Designing a minibinder against a DUF538 family protein

The target is a DUF538 family protein from Mesangiospermae.

Target sequence: MAEKEGGMVKKGHDEGLKLAVSILQKFELPQGVLPLAGVIEVGFVESTGYMWIVQEKKVEHEFKLISKLVSYDNEITGYIEKKRIKKLKGVKAKELVLWPPVSEITVDEPPTGKIHFKSLAGITKTFPVEAFA

Starting binder sequence: NEEEERMEIYFELLARLYAFSKVEDDNEDIFENMKVAVKAILKLIKEEGKEDSEEYKEIKALYKELKKYIDEKDYDKARETTRKLIKIILRYLQ

All structures and binding effects described here are predicted by computation, and none has been measured.

1. The starting binder is our first template, the sequence on which replacements are made. It is changed by N27V, in the loop between its first two helices, where Asn27 rests against target Leu120. What follows for predicted binding is impairment. The variant has no reliable modelled pose, so its contacts cannot be read. Valine might seem a natural partner for leucine, but asparagine can adopt backbone angles that a β-branched residue resists, and the loop may depend on that.

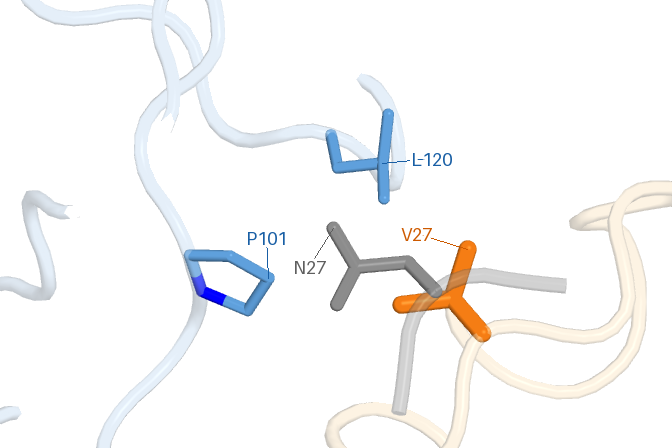
N27V beside target Pro101 and Leu120, with the old side chain in gray, the new one in orange and target residues in blue. Dashes in these pictures mark polar contacts in a single prediction; some don't hold up in repeat predictions, and the text doesn't count them.

2. Asp25 lies in the same binder loop and also touches target Leu120. If the binder is given D25M, it is expected to bind the target worse. Again the complex cannot be placed with confidence. Methionine offers more nonpolar surface, but aspartate often steadies a loop by hydrogen bonding to nearby backbone, and that may matter more here.

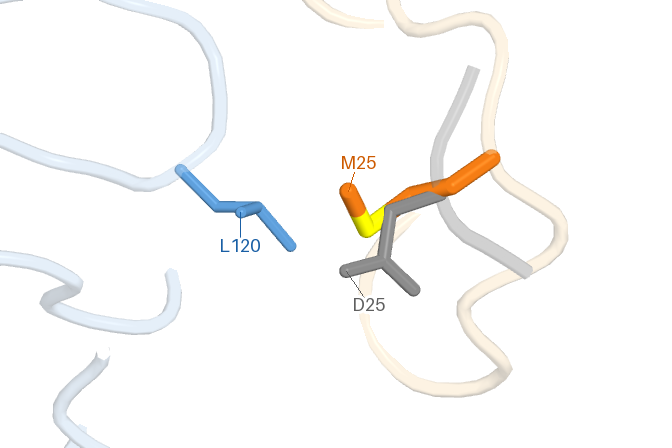
D25M shown with target Leu120.

3. The next design, D25S, puts a small polar residue at that same contact with target Leu120. The variant's predicted affinity decreases, and its pose is likewise uncertain. Since both a long nonpolar side chain and a short polar one fall short, we infer that the loop benefits from the charge or shape of the carboxylate.

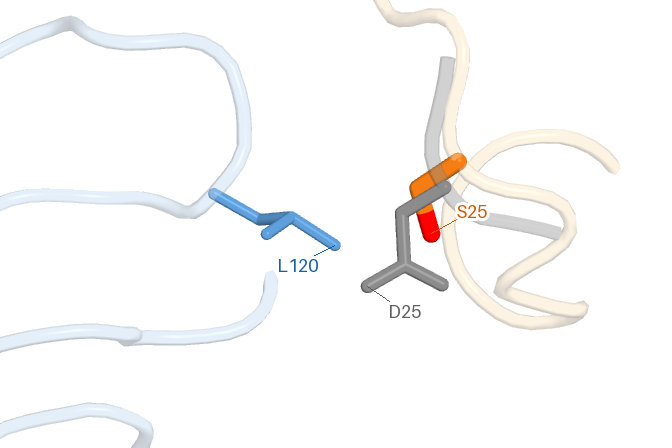
D25S shown with target Leu120.

4. E12L+L13Q alters neighbors on binder helix 1. Glu12 packs against target Leu96, and Leu13 against Leu96 and Leu98. The modelled interaction between the target and this variant suffers greatly, and no dependable pose emerges. Placing a polar amide against two leucines is a plausible cause, although the replacements arrive together and neither can be blamed alone.

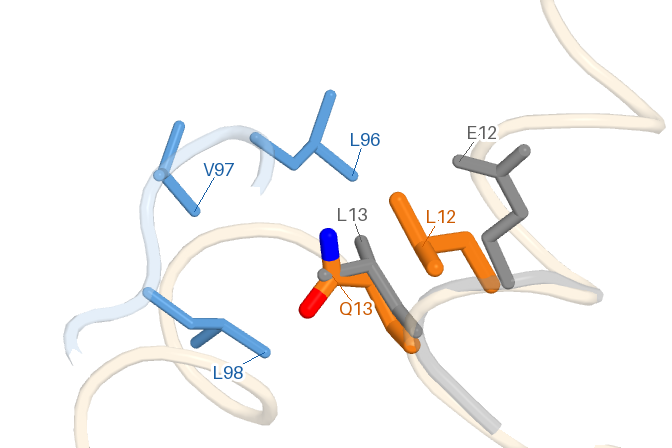
E12L+L13Q laid onto the template's pose, with target Leu96, Val97 and Leu98.

5. The binder is changed by A15I, at a helix 1 position that makes no consistent contact with the target. The predicted result is enhanced binding, and this design becomes the template. Ile15 has no consistent target contact either, so the interface does not explain the gain. The larger side chain may improve packing within the binder.

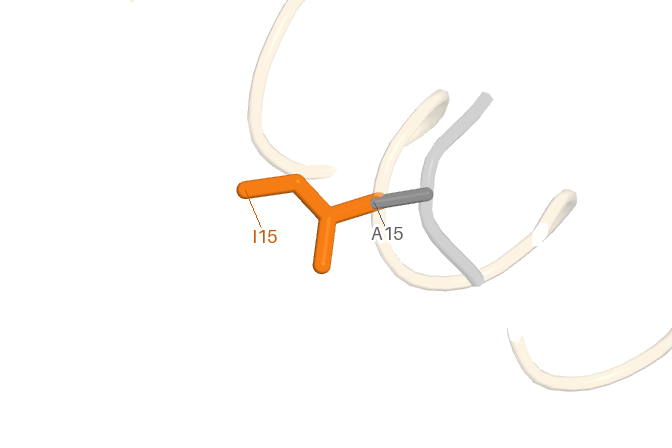
A15I, with no target residue near enough to be drawn.

6. On binder helix 2, Val36 lies against target Val97 and Leu98. Given V36T, the binder will likely bind the target better, according to the prediction, and the replacement joins A15I in the template. Thr36 touches the same residues, so the contacts leave the improvement unexplained. Threonine keeps the branched shape of valine while swapping a methyl for a hydroxyl, which could suit a partly exposed position.

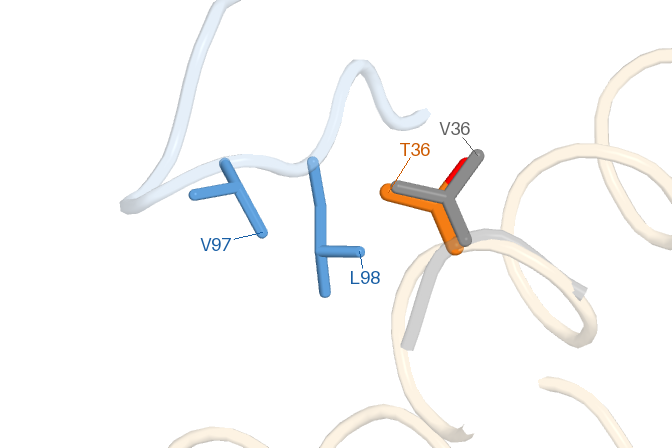
V36T shown with target Val97 and Leu98.

7. E12R+R16H rearranges the charges on binder helix 1. Glu12 touches target Leu96. Arg16 packs against target Glu95 and Leu98 and forms a salt bridge with Glu95, but it also sits near the like charge of target Lys125. The variant's computed affinity increases greatly, and both replacements enter the template. Arg12 now supplies the salt bridge to Glu95 while keeping the Leu96 contact. His16 fits against Glu95, Leu98 and Ile123, and the close approach of like charges is gone. The pair probably works by moving the positive charge, one helical turn, to where it can reach Glu95 with less repulsion from Lys125. We cannot divide the credit between the two.

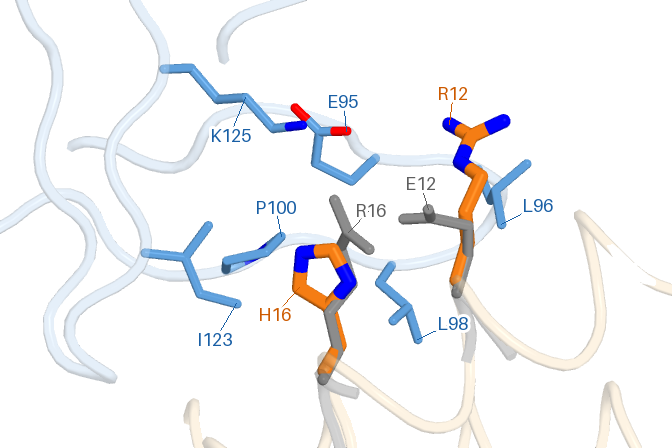
E12R+R16H shown with target Glu95, Leu96, Leu98, Pro100, Ile123 and Lys125.

8. F20L acts on binder helix 1, where the ring of Phe20 spans target Leu98, Pro100 and Ala121. The predicted interaction suffers. Leu20 only grazes Ala121, and binder Ile30 loses its contact with target Pro101. Binder Ala19 and Asp25 pick up contacts with target Ala121 and Leu120, respectively, but these apparently do not compensate. Leucine seems too small to cover this nonpolar patch.

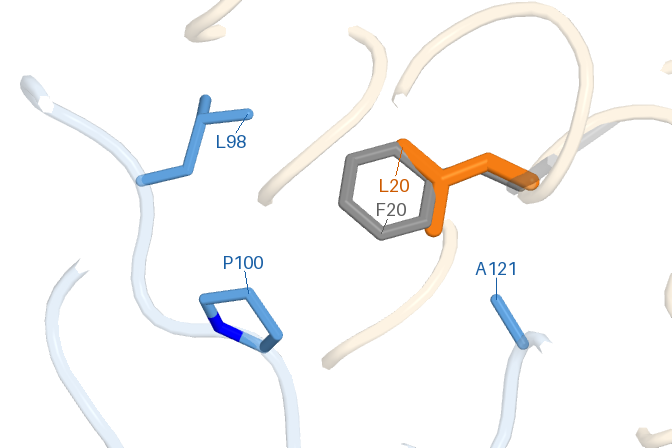
F20L shown with target Leu98, Pro100 and Ala121.

9. The binder is changed by R12Y, replacing the arginine that pairs with target Glu95 and lies against Leu96. What follows is a predicted impairment of binding. Tyr12 packs against both residues and hydrogen bonds to Glu95, while binder His16 loses its own contact with that glutamate. A neutral hydrogen bond appears to be an inadequate substitute for the salt bridge.

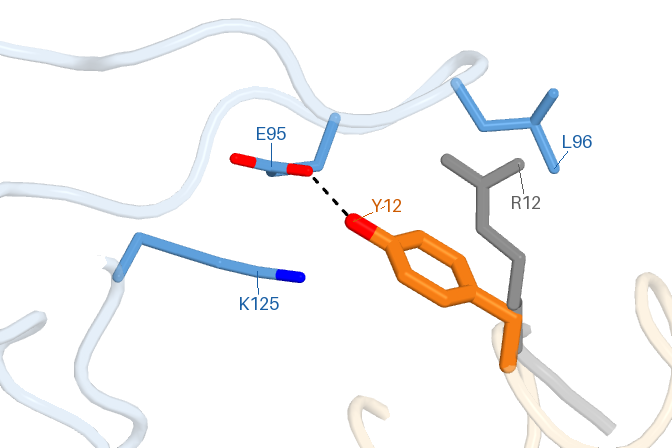
R12Y shown with target Glu95, Leu96 and Lys125.

10. Binder His16 sits among target Glu95, Leu98 and Ile123. With H16M, the binder is expected to bind worse. Met16 keeps Glu95 and Leu98 but touches Leu96 in place of Ile123. A flexible, nonpolar chain may fit this mixed polar and nonpolar site less well than a compact polar ring.

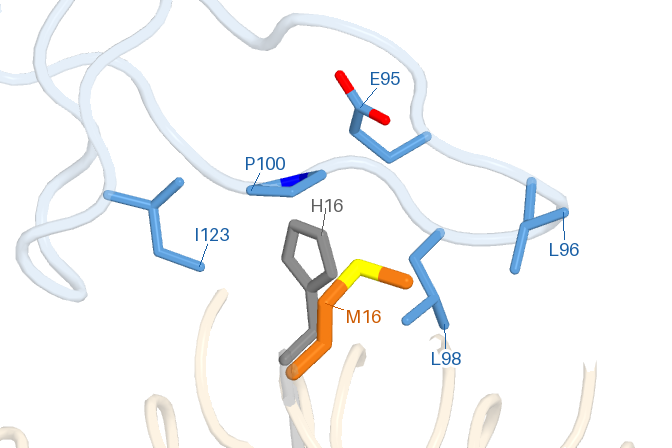
H16M shown with target Glu95, Leu96, Leu98, Pro100 and Ile123.

11. H16T puts a shorter side chain into the same site among target Glu95, Leu98 and Ile123. The variant's predicted affinity decreases sharply. Thr16 reaches only Leu98, and binder Phe20 loses its contact with that leucine. Threonine probably leaves the site underfilled, disturbing the packing one turn along the helix as well.

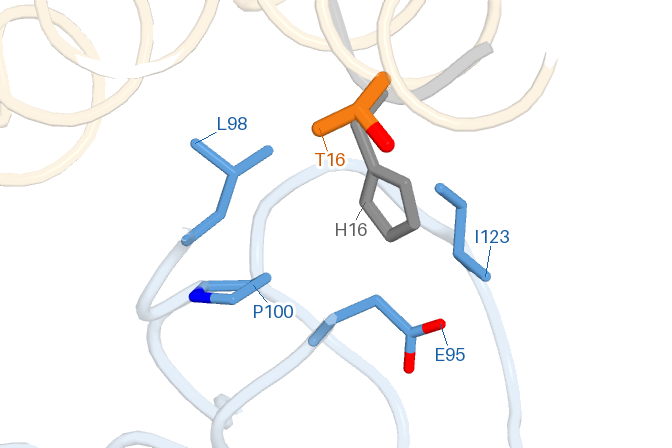
H16T shown with target Glu95, Leu98, Pro100 and Ile123.

12. N33Y replaces a residue on binder helix 2 that packs against target Trp99 and hydrogen bonds to its backbone. The computed interaction suffers badly, and the variant has no trustworthy pose. A backbone hydrogen bond requires a precise distance and angle. The much larger tyrosine is unlikely to reproduce the geometry of the asparagine amide and may crowd the target loop.

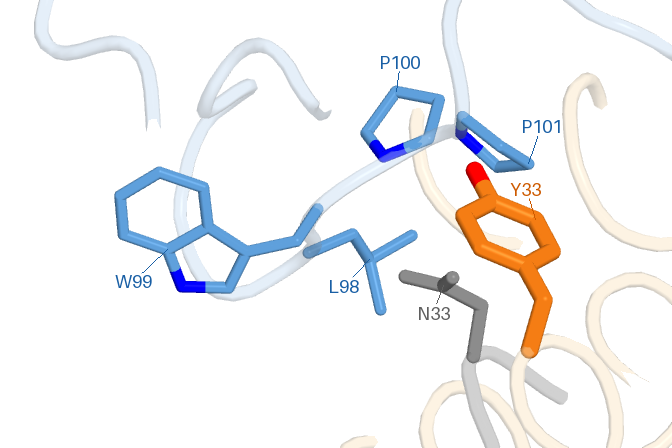
N33Y shown with target Leu98, Trp99, Pro100 and Pro101.

13. The binder is changed by I9Y+A19E, both on helix 1. Ile9 just brushes target Leu96, and Ala19 touches target Ile123. Predicted binding is impaired. Tyr9 packs more fully against Leu96 and Glu19 still touches Ile123, but the salt bridge between binder Arg12 and target Glu95 disappears. That loss may outweigh the added packing, and a carboxylate is also a poor match for isoleucine. Either replacement could be responsible.

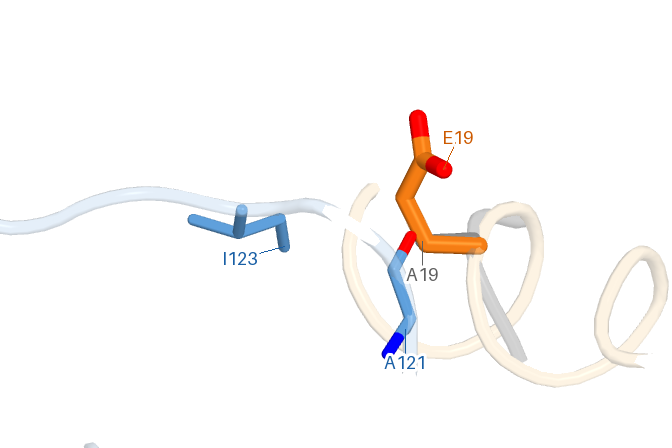
The A19E replacement shown with target Ala121 and Ile123.

14. In the current template, Asp29 on binder helix 2 rests against target Pro101. If the binder is given D29Y, it is predicted to bind worse. Tyr29 packs against target Lys92 and no longer touches Pro101. The exchange may be unfavorable because a lysine side chain is a more mobile surface than a proline ring. Losing a negative charge near Lys92 could also contribute, although the salt bridge they form in the starting design is already absent from the template.

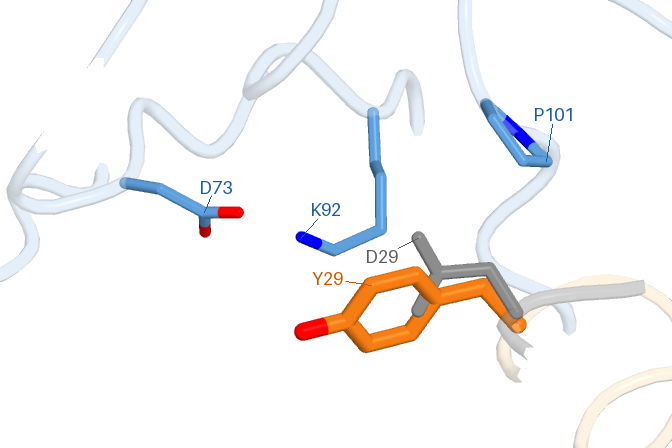
D29Y shown with target Asp73, Lys92 and Pro101.

15. H16K+A40G alters both binder helices. His16 contacts target Glu95, Leu98 and Ile123, while Ala40 makes only glancing contact with target Val97. The variant's modelled affinity decreases greatly. Lys16 retains the partners of histidine and forms a salt bridge with Glu95, but binder Arg12 loses its own bridge and binder Ala19 loses Ile123. Gly40 has no steady target contact. The two positive side chains may compete for one glutamate, and glycine tends to destabilize a helix. This design cannot separate those effects, but it shows that a new salt bridge can come at the expense of an existing one.

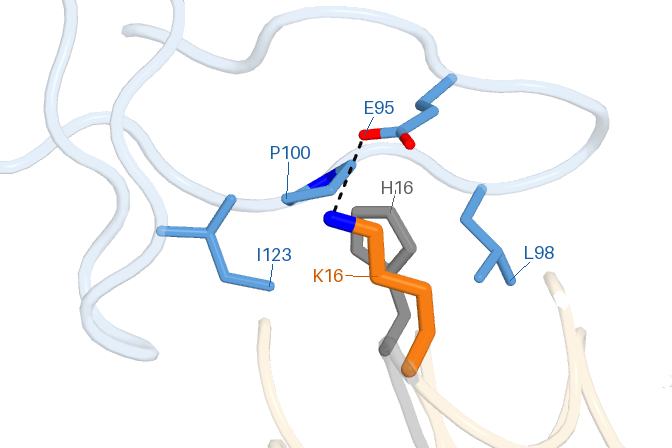
The H16K replacement shown with target Glu95, Leu98, Pro100 and Ile123.

16. L14A shortens a residue on binder helix 1 that has no consistent target contact. The predicted interaction is essentially unaffected, and the template stays as it is. Ala14 also stays clear of the target, and a new contact between binder Ala19 and target Ala121 brings no evident benefit. The leucine side chain seems to contribute little to the interface.

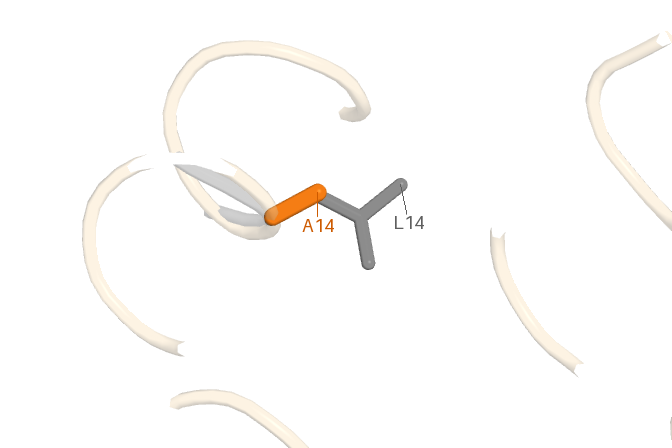
L14A, with no target residue near enough to be drawn.

The best design overall is the one reached in design 7, carrying E12R+A15I+R16H+V36T. It is predicted to bind far better than the starting binder, and its interface is modelled with confidence.

Final binder sequence: NEEEERMEIYFRLLIHLYAFSKVEDDNEDIFENMKTAVKAILKLIKEEGKEDSEEYKEIKALYKELKKYIDEKDYDKARETTRKLIKIILRYLQ

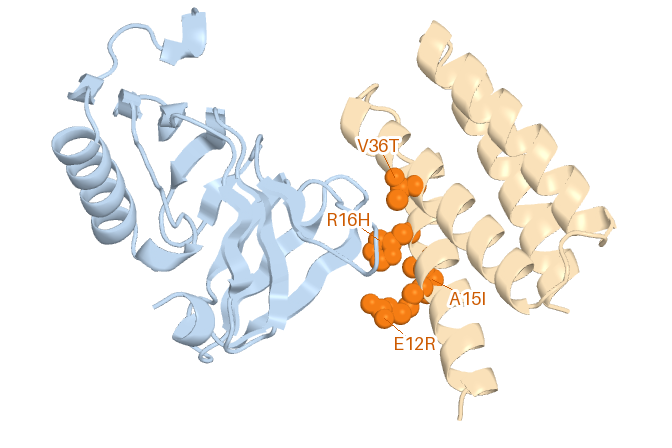
The whole final complex, with the target in pale blue, the binder in pale orange and the side chains that differ from the start as orange spheres.

The predictions favor a binder that covers the largely nonpolar target loop from Glu95 to Pro101, along with Leu120, Ala121 and Ile123. On binder helix 1, they favor arginine at 12 to pair with Glu95, a nonpolar leucine at 13 against Leu96 and Leu98, histidine at 16 to reach Glu95, Leu98 and Ile123, and an aromatic ring at 20 across Leu98, Pro100 and Ala121. Isoleucine at 15 helps without steadily touching the target.

On binder helix 2, the preferred residues are asparagine at 33 for the backbone of target Trp99, threonine at 36 against Val97 and Leu98, and aspartate at 29 beside Pro101. Binder Ala19, Val23, Ile30 and Ala37 supply further nonpolar contacts, though none is tested alone. In the connecting loop, Asp25 and Asn27 are best kept, even with a target leucine nearby.

The predictions argue against smaller side chains at binder positions 16 and 20, methionine at 16, and tyrosine at 29 or 33. With less certainty, because the evidence comes from paired replacements, they also disfavor a polar residue at 13 and a positive charge at 16. Every design that gives up the salt bridge between binder Arg12 and target Glu95 is predicted to bind worse, even when it gains other contacts.